Researcher: The target is D,D-heptose 1,7-bisphosphate phosphatase: MKQKAIFLDRDGTLNIDHGYVHQIDDFEFIEGVIPTLRKLKQMGYLLVLVTNQSGIARGYFTEDQFLQLTEWFDWSLAEQGIDFDGLYYCPHHPDGIGEYKEDCDCRKPKAGMFIQAINDLNIDPTKSIMVGDKLEDLLAAENAGVKTKILVKTGKPVTDEGIKKADFVLDSLVDLPKML

The starting nanobody, numbered sequentially along its chain, is: EVQLQASGGGLVQAGGSLRLSCAASGRISFFSTWAWFRQAPGKEREFVTAITMVNGRTSYTDSVKGRFTISRDNAKNTVYLEMNSLKPEDTAVYYCATSISFNGDGSYSPEDFDYWGQGTQVTVSS

The two are predicted to dock like this:
Amino acid sequence: MKQKAIFLDRDGTLNIDHGYVHQIDDFEFIEGVIPTLRKLKQMGYLLVLVTNQSGIARGYFTEDQFLQLTEWFDWSLAEQGIDFDGLYYCPHHPDGIGEYKEDCDCRKPKAGMFIQAINDLNIDPTKSIMVGDKLEDLLAAENAGVKTKILVKTGKPVTDEGIKKADFVLDSLVDLPKML
Amino acid sequence: EVQLQASGGGLVQAGGSLRLSCAASGRISFFSTWAWFRQAPGKEREFVTAITMVNGRTSYTDSVKGRFTISRDNAKNTVYLEMNSLKPEDTAVYYCATSISFNGDGSYSPEDFDYWGQGTQVTVSS
Repeated sequence: MKQKAIFLDRDGTLNIDHGYVHQIDDFEFIEGVIPTLRKLKQMGYLLVLVTNQSGIARGYFTEDQFLQLTEWFDWSLAEQGIDFDGLYYCPHHPDGIGEYKEDCDCRKPKAGMFIQAINDLNIDPTKSIMVGDKLEDLLAAENAGVKTKILVKTGKPVTDEGIKKADFVLDSLVDLPKML
Repeated sequence: EVQLQASGGGLVQAGGSLRLSCAASGRISFFSTWAWFRQAPGKEREFVTAITMVNGRTSYTDSVKGRFTISRDNAKNTVYLEMNSLKPEDTAVYYCATSISFNGDGSYSPEDFDYWGQGTQVTVSS
């Protein structure tokens, strides 16, 4: 049976966007996000992280530093009873350095991370939701066939183009469970 | 507790191909690294190839580059080793192994791995 999922951006949706967050001491969950994630799991959604990490491509931090932070993230939530079902990231940028200089298929607004998650986790995108803080998040979800696209105000300032693309605009991810 | 089951070994003529599988039961970390090691008679267990599950990054020992391909199927909790252009020197018992956390340096020894499958024999005849 195909699964329903909440696809989630990281910076500006789950955690405060301090810019190129790659250290545990700099990672701060947005207020209310943790109990919200627990509620979404209880409602039967898979939780799937989909994040662009161009800081790796730009050389501001390493892929290993990102993966160490992300392992802490996964473990920290698991200690609170929240098991993420998928973690997908893009380390590339067309203007990047070395092996990360690439116009890849995984960088949002392209759909590559979503398509991989859909195949890996047997997700029905027509029953699934994307939550992000930028237009590129919504476009990537649309390109992957994800039914519901939600823009949150907890990260980058919302734009007119983002509002037009979104099915809903919420103050925070915290507001999502009451709509479901 | 992770349990690994390796399969797919057998007897093949030089130049032939085999596909090994390593299936896991139990919980698998997104950050695990899975590896194949091999041990020929009278020799120490040597690294063959590895794949990191979260990003699919692979590494290969020089003697197998271009001939062996490691891949993953996250839905089946399974890692595969496609072995092509097999040589008599590839004859060994092949072991799969996993770590419980990320290992990002790309240099692997048996001590880096926490769980081991039982070996599967690969024999390449001339």

Modeller: All structures and binding effects here are computed, and only experiments could confirm them.

Researcher: Take Asn55Gln in the binder's CDR2. Asn55 hydrogen-bonds to the target's Glu63 and Tyr89 and rests against that tyrosine. What happens?

Modeller: The substitution is predicted to diminish binding, so the starting design remains the template. The mutant cannot be placed reliably on the target. Glutamine keeps the amide but adds a methylene, which may push it out of register with its partners.

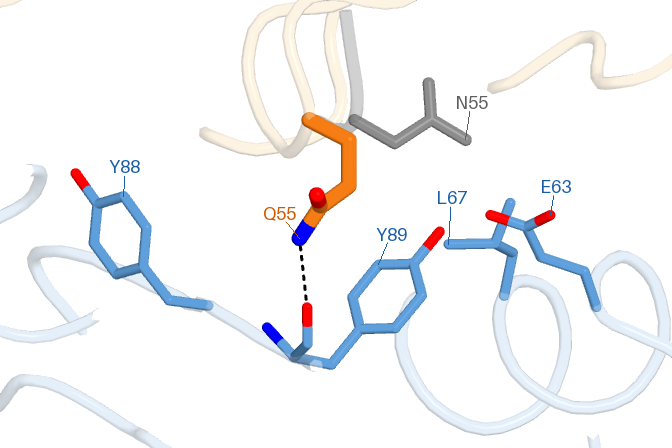
Binder Asn55Gln near target Glu63, Leu67, Tyr88 and Tyr89, with the old side chain gray, the new one orange and target residues blue. Only one of the repeated predictions is pictured each time, with dashes for its possible hydrogen bonds; only those that persist from model to model count as bonds in the text.

Researcher: In CDR1, Phe31 lies against the target's Thr70, Glu71, Asp74 and Leu87. How does Phe31Arg fare?

Modeller: It is predicted to diminish binding, and its bound arrangement is uncertain. Despite the two acids nearby, a long, charged side chain may fit poorly in a space partly lined by leucine.

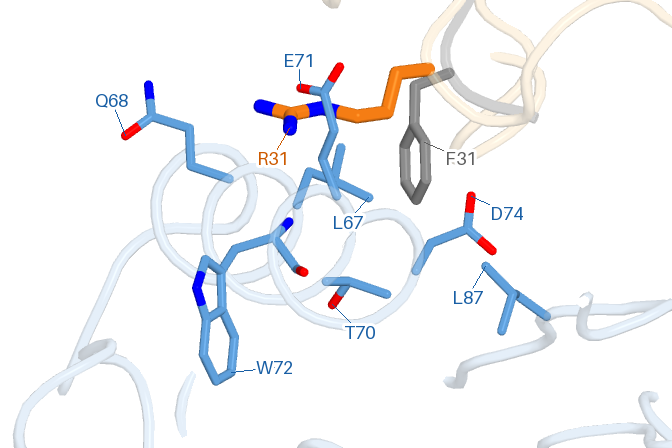
Binder Phe31Arg, overlaid on the template's pose, with target residues including Thr70, Glu71, Asp74 and Leu87.

Researcher: Val54 in CDR2 touches the target's Leu67, on a helix. What about Val54Asn?

Modeller: Diminished binding is predicted, with no dependable pose to inspect. A polar amide is plausibly a poorer neighbour for leucine than valine's methyl groups are.

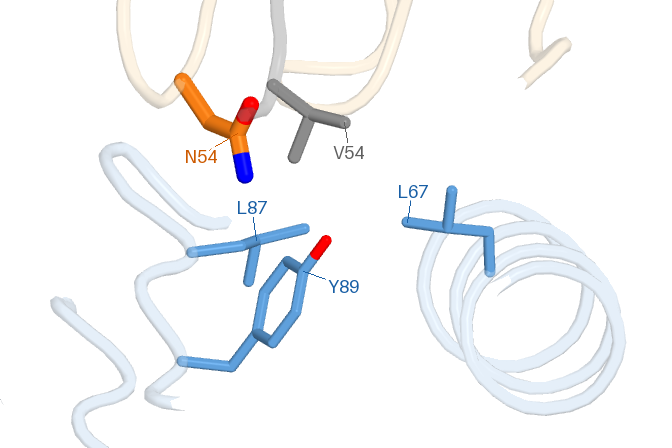
Binder Val54Asn beside target Leu67, Leu87 and Tyr89.

Researcher: And Val54Thr, at that same contact with the target's Leu67?

Modeller: This too is predicted to diminish binding, and the mutant's placement is unresolved. Threonine keeps valine's branched shape but exchanges a methyl for a hydroxyl, so the two mutants together suggest a preference for a nonpolar side chain here.

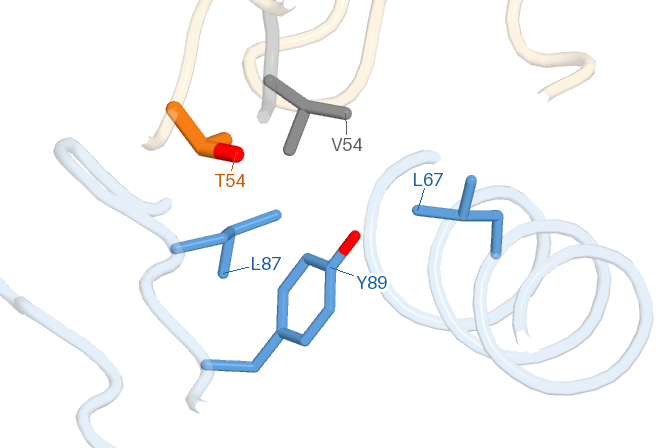
Binder Val54Thr beside target Leu67, Leu87 and Tyr89.

Researcher: Phe31Thr replaces the binder ring that meets the target's Thr70, Glu71, Asp74 and Leu87. What is its effect?

Modeller: It is predicted to boost binding, and this mutant becomes the template. Thr31 sits against the target helix at Leu67, Thr70 and Glu71. Elsewhere in CDR1, Arg27 gains salt bridges to the target's Asp74 and Asp83, and Ser29 gains a hydrogen bond to Asp74, while binder Val54 loses its contact with Leu67. Removing the bulky ring may let CDR1 settle closer to the aspartates, which a large arginine at position 31 presumably would not allow.

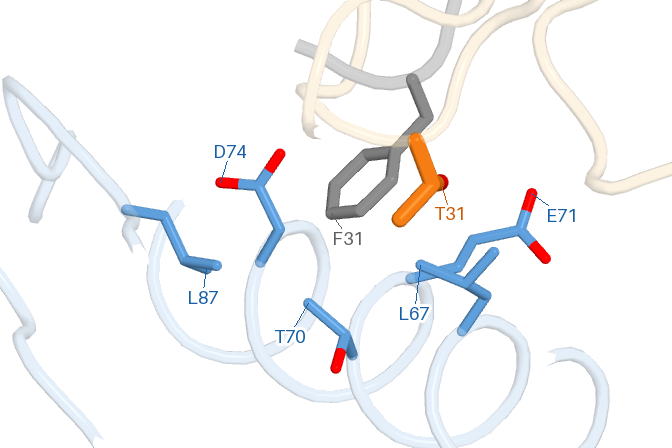
Binder Phe31Thr with target Leu67, Thr70, Glu71, Asp74 and Leu87.

Researcher: On this template, binder Asn55 still hydrogen-bonds to the target's Glu63 and Tyr89 and leans on the tyrosine. What does Asn55Gln do here?

Modeller: The prediction is diminished binding. Gln55 stays against Tyr89 but bonds to its backbone, and its own backbone bonds to the target's Gln116. The Glu63 bond disappears, and in CDR3, Phe102 loses a contact with the target's Gln68 and a backbone hydrogen bond to Glu71. Accommodating the longer side chain may shift the binder at another loop's expense.

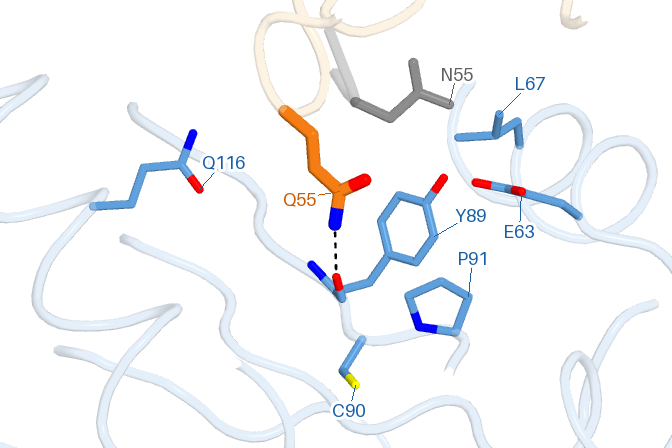
Binder Asn55Gln among target residues including Glu63, Tyr89 and Gln116.

Researcher: Ser101 in CDR3 only grazes the target's Glu71. What comes of Ser101His?

Modeller: Predicted binding is essentially unchanged, so the template keeps serine. Histidine also just brushes Glu71, and its ring apparently finds nothing more to engage.

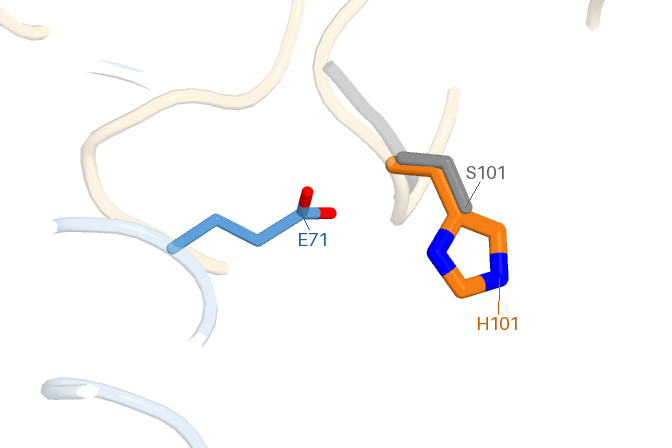
Binder Ser101His near target Glu71.

Researcher: Binder Arg27 forms salt bridges with the target's Asp74 and Asp83 and lies along Trp75 and Ala78. How does Arg27Gln compare?

Modeller: It is predicted to diminish binding sharply. No trustworthy pose emerges, but glutamine is shorter and neutral, so losing the charge pairing with both aspartates is the likely cause.

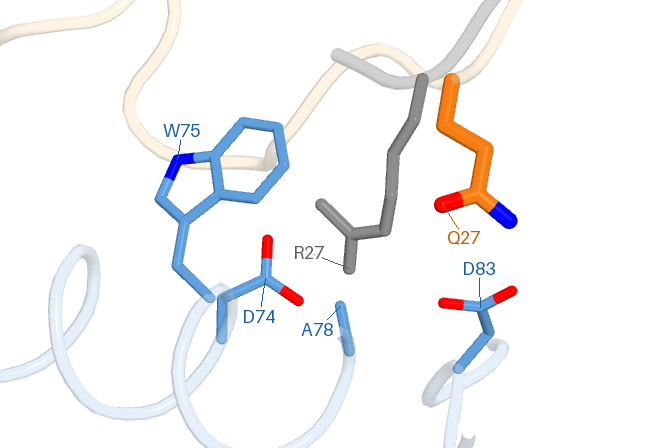
Binder Arg27Gln, overlaid on the template's pose, with target Asp74, Trp75, Ala78 and Asp83.

Researcher: Thr52 in CDR2 has no consistent contact with the target. What does Thr52Arg do?

Modeller: Binding is predicted to diminish. Arg52 reaches the target's Asp64 and forms a salt bridge, but binder Phe102 loses its backbone hydrogen bond to the target's Glu71. The new charge pair may not repay the cost of fitting in a large side chain and disturbing CDR3.

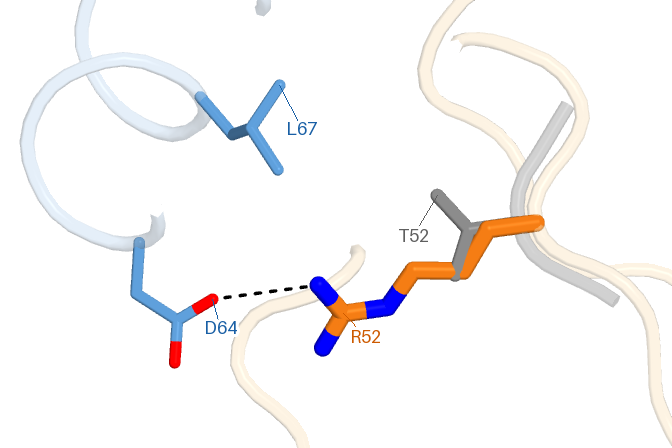
Binder Thr52Arg with target Asp64 and Leu67.

Researcher: Ser29 in CDR1 hydrogen-bonds to the target's Asp74 and touches Trp75. What about Ser29Gly?

Modeller: That is predicted to boost binding, and it joins Phe31Thr in the template. Gly29 has only glancing contact with Asp74 and Trp75, so the contacts do not explain the gain. Glycine permits backbone angles that are unfavourable for serine, which might relax the loop.

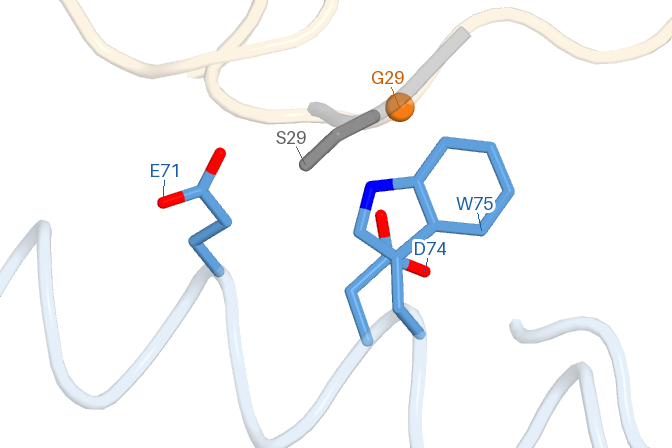
Binder Ser29Gly near target Glu71, Asp74 and Trp75.

Researcher: Binder Asn55 now has just the target's Tyr89 as its partner, for both hydrogen bonding and packing. How does Asn55Gln behave in this setting?

Modeller: It is again predicted to diminish binding. Gln55 keeps the tyrosine packing and makes backbone-mediated hydrogen bonds with the target's Leu87, Tyr89 and Gln116. However, binder Phe30 comes away from Leu87, and binder Phe102 loses its backbone bond to the target's Glu71. Those distant losses seem to outweigh the local gains.

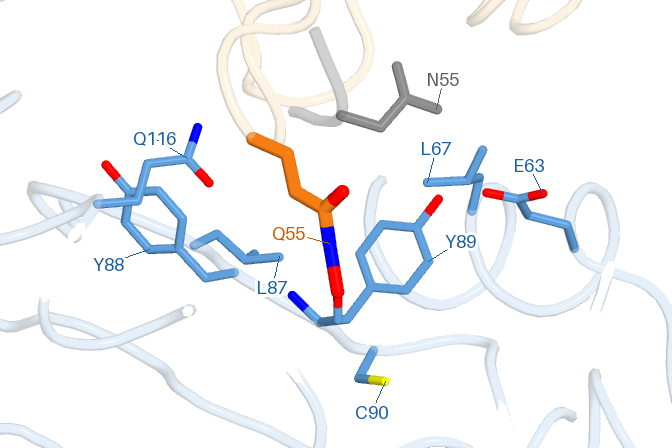
Binder Asn55Gln among target residues including Leu87, Tyr89 and Gln116.

Researcher: Phe102 in CDR3 rests on the target's Asp64 and Leu67, with its backbone bonded to Glu71. What follows from Phe102Tyr?

Modeller: A boost in binding is predicted, and the template takes on this substitution. Tyr102 preserves those interactions, adds a hydrogen bond to Asp64 and also contacts the target's Gln68. Tyrosine probably suits this helix face because its ring still covers the leucine while its hydroxyl can partner the acid.

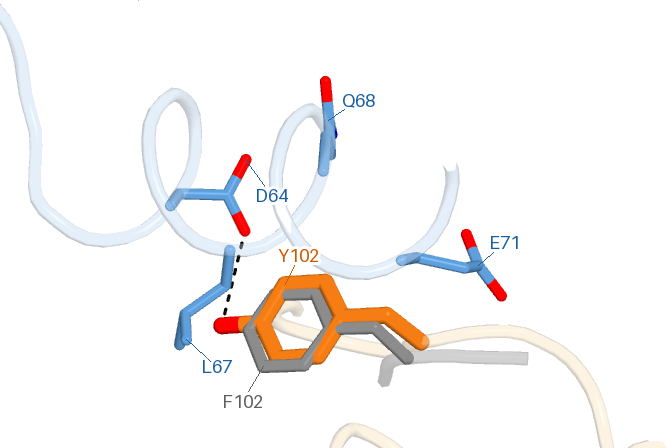
Binder Phe102Tyr with target Asp64, Leu67, Gln68 and Glu71.

Researcher: With Tyr102 in the binder, Asn55 still bonds to and rests against the target's Tyr89. What does Asn55Gln give now?

Modeller: It is predicted to diminish binding here as well, so asparagine stays. Gln55 touches Tyr89 and bonds to its backbone, and binder Arg72 gains a salt bridge to the target's Asp120. Meanwhile, binder Arg57 loses its salt bridge to target Glu99, and Tyr102 its backbone bond to target Glu71. The consistent result across templates suggests that glutamine is too long for this site.

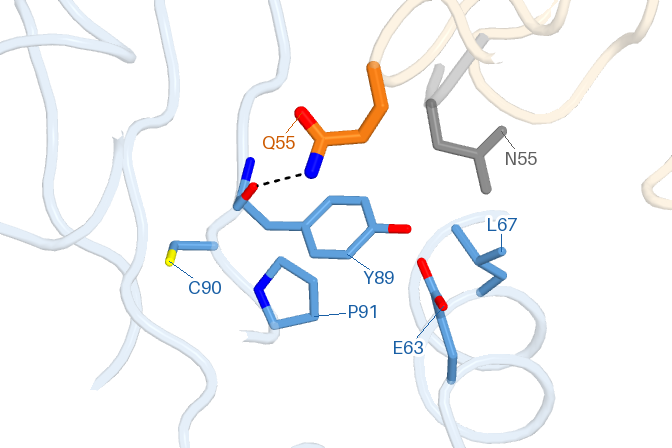
Binder Asn55Gln with target Glu63, Leu67, Tyr89, Cys90 and Pro91.

Researcher: Consider Arg27Pro, at the binder arginine that pairs with the target's Asp74 and Asp83 and contacts Trp75 and Ala78.

Modeller: Predicted binding is greatly diminished. Pro27 makes no lasting contact with the target. Proline may also constrain the loop, but since glutamine is similarly costly, the simplest inference is that the site needs arginine's charge and reach.

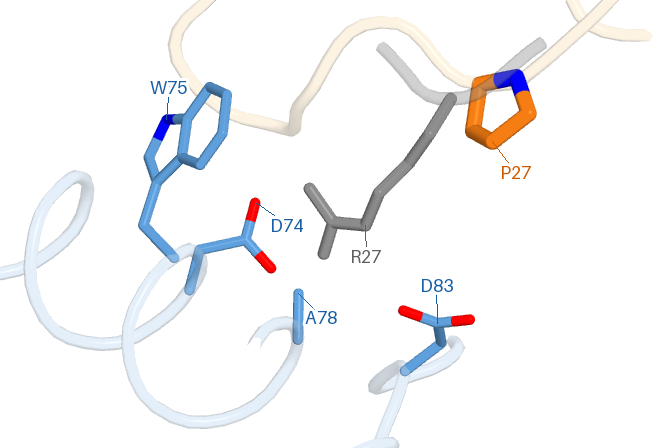
Binder Arg27Pro with target Asp74, Trp75, Ala78 and Asp83.

Researcher: Gly56 in CDR2 has no stable partner on the target. How does Gly56Asn do?

Modeller: It is predicted to leave binding about the same and is not carried forward. Asn56 finds no regular partner either, which probably explains the indifference.

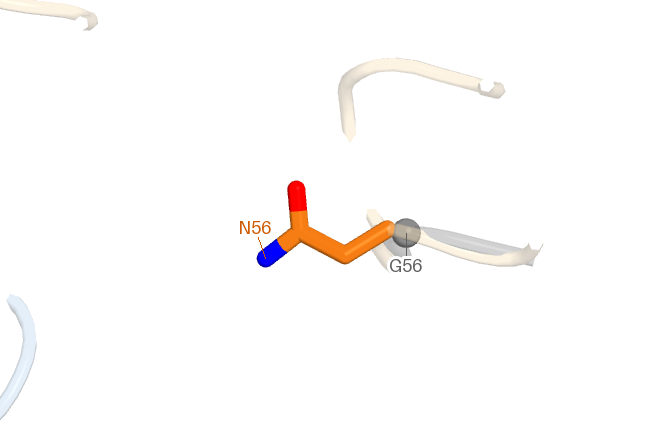
Binder Gly56Asn, with no target residue near enough to be drawn.

Researcher: And Ser101Gly, where the binder's serine lightly touches the target's Glu71?

Modeller: No appreciable change in binding is predicted, and the template stays as it is. Gly101 makes the same marginal contact. With histidine and glycine both tolerated, this side chain seems to contribute little.

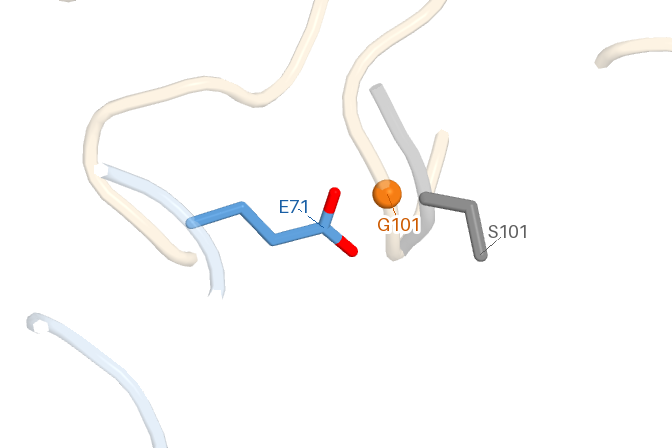
Binder Ser101Gly near target Glu71.

Researcher: Which design comes out best overall?

Modeller: The one combining Phe31Thr, Ser29Gly and Phe102Tyr. Together they are predicted to boost binding greatly over the starting nanobody, although confidence in the modelled interface is moderate. Its sequence is: EVQLQASGGGLVQAGGSLRLSCAASGRIGFTSTWAWFRQAPGKEREFVTAITMVNGRTSYTDSVKGRFTISRDNAKNTVYLEMNSLKPEDTAVYYCATSISYNGDGSYSPEDFDYWGQGTQVTVSS

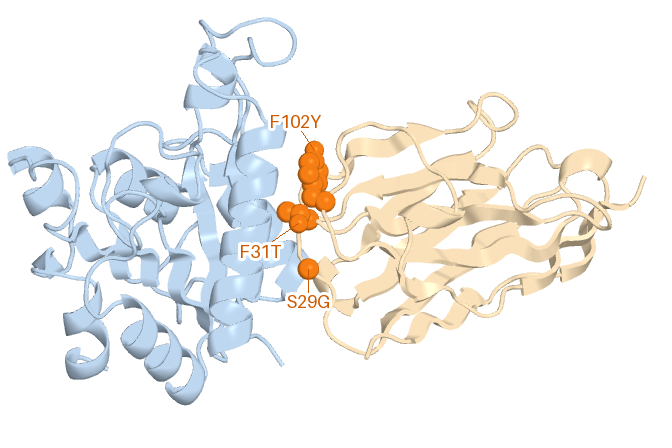
The whole final complex, with the target pale blue, the binder pale orange and the substituted positions 29, 31 and 102 as orange spheres.

Researcher: What does this target want from a binder?

Modeller: The predictions favor arginines that reach its acidic patches, with aromatic and nonpolar packing in between. In CDR1, Arg27 pairs with the target's Asp74 and Asp83, and replacing it brings the largest predicted losses. Binder Phe30 covers the target's Phe84 to Leu87 and bonds through its backbone to Asp74. Around it, small residues are favored: glycine at 29 and threonine at 31.

In CDR2, the preference is for nonpolar Val54 and the short amide of Asn55, both of which end up against the target's Tyr89, while binder Arg57 pairs with target Glu63 and Glu99. In CDR3, Ile100 meets the target's Trp75, and Tyr102 offers a ring and hydrogen bonds to the target helix from Asp64 to Glu71. The roles of binder Phe30, Arg57 and Ile100 rest on modelled contacts alone, since no mutant changes them.

On the binder, the predictions argue against removing the charge at 27, a bulky residue at 31, arginine at 52, a polar residue at 54 and a longer amide at 55, while the substitutions at 56 and 101 make little difference. They favor adding a hydrogen bond or salt bridge where the other loops can keep their hold, particularly the bond from the binder's backbone at 102 to the target's Glu71.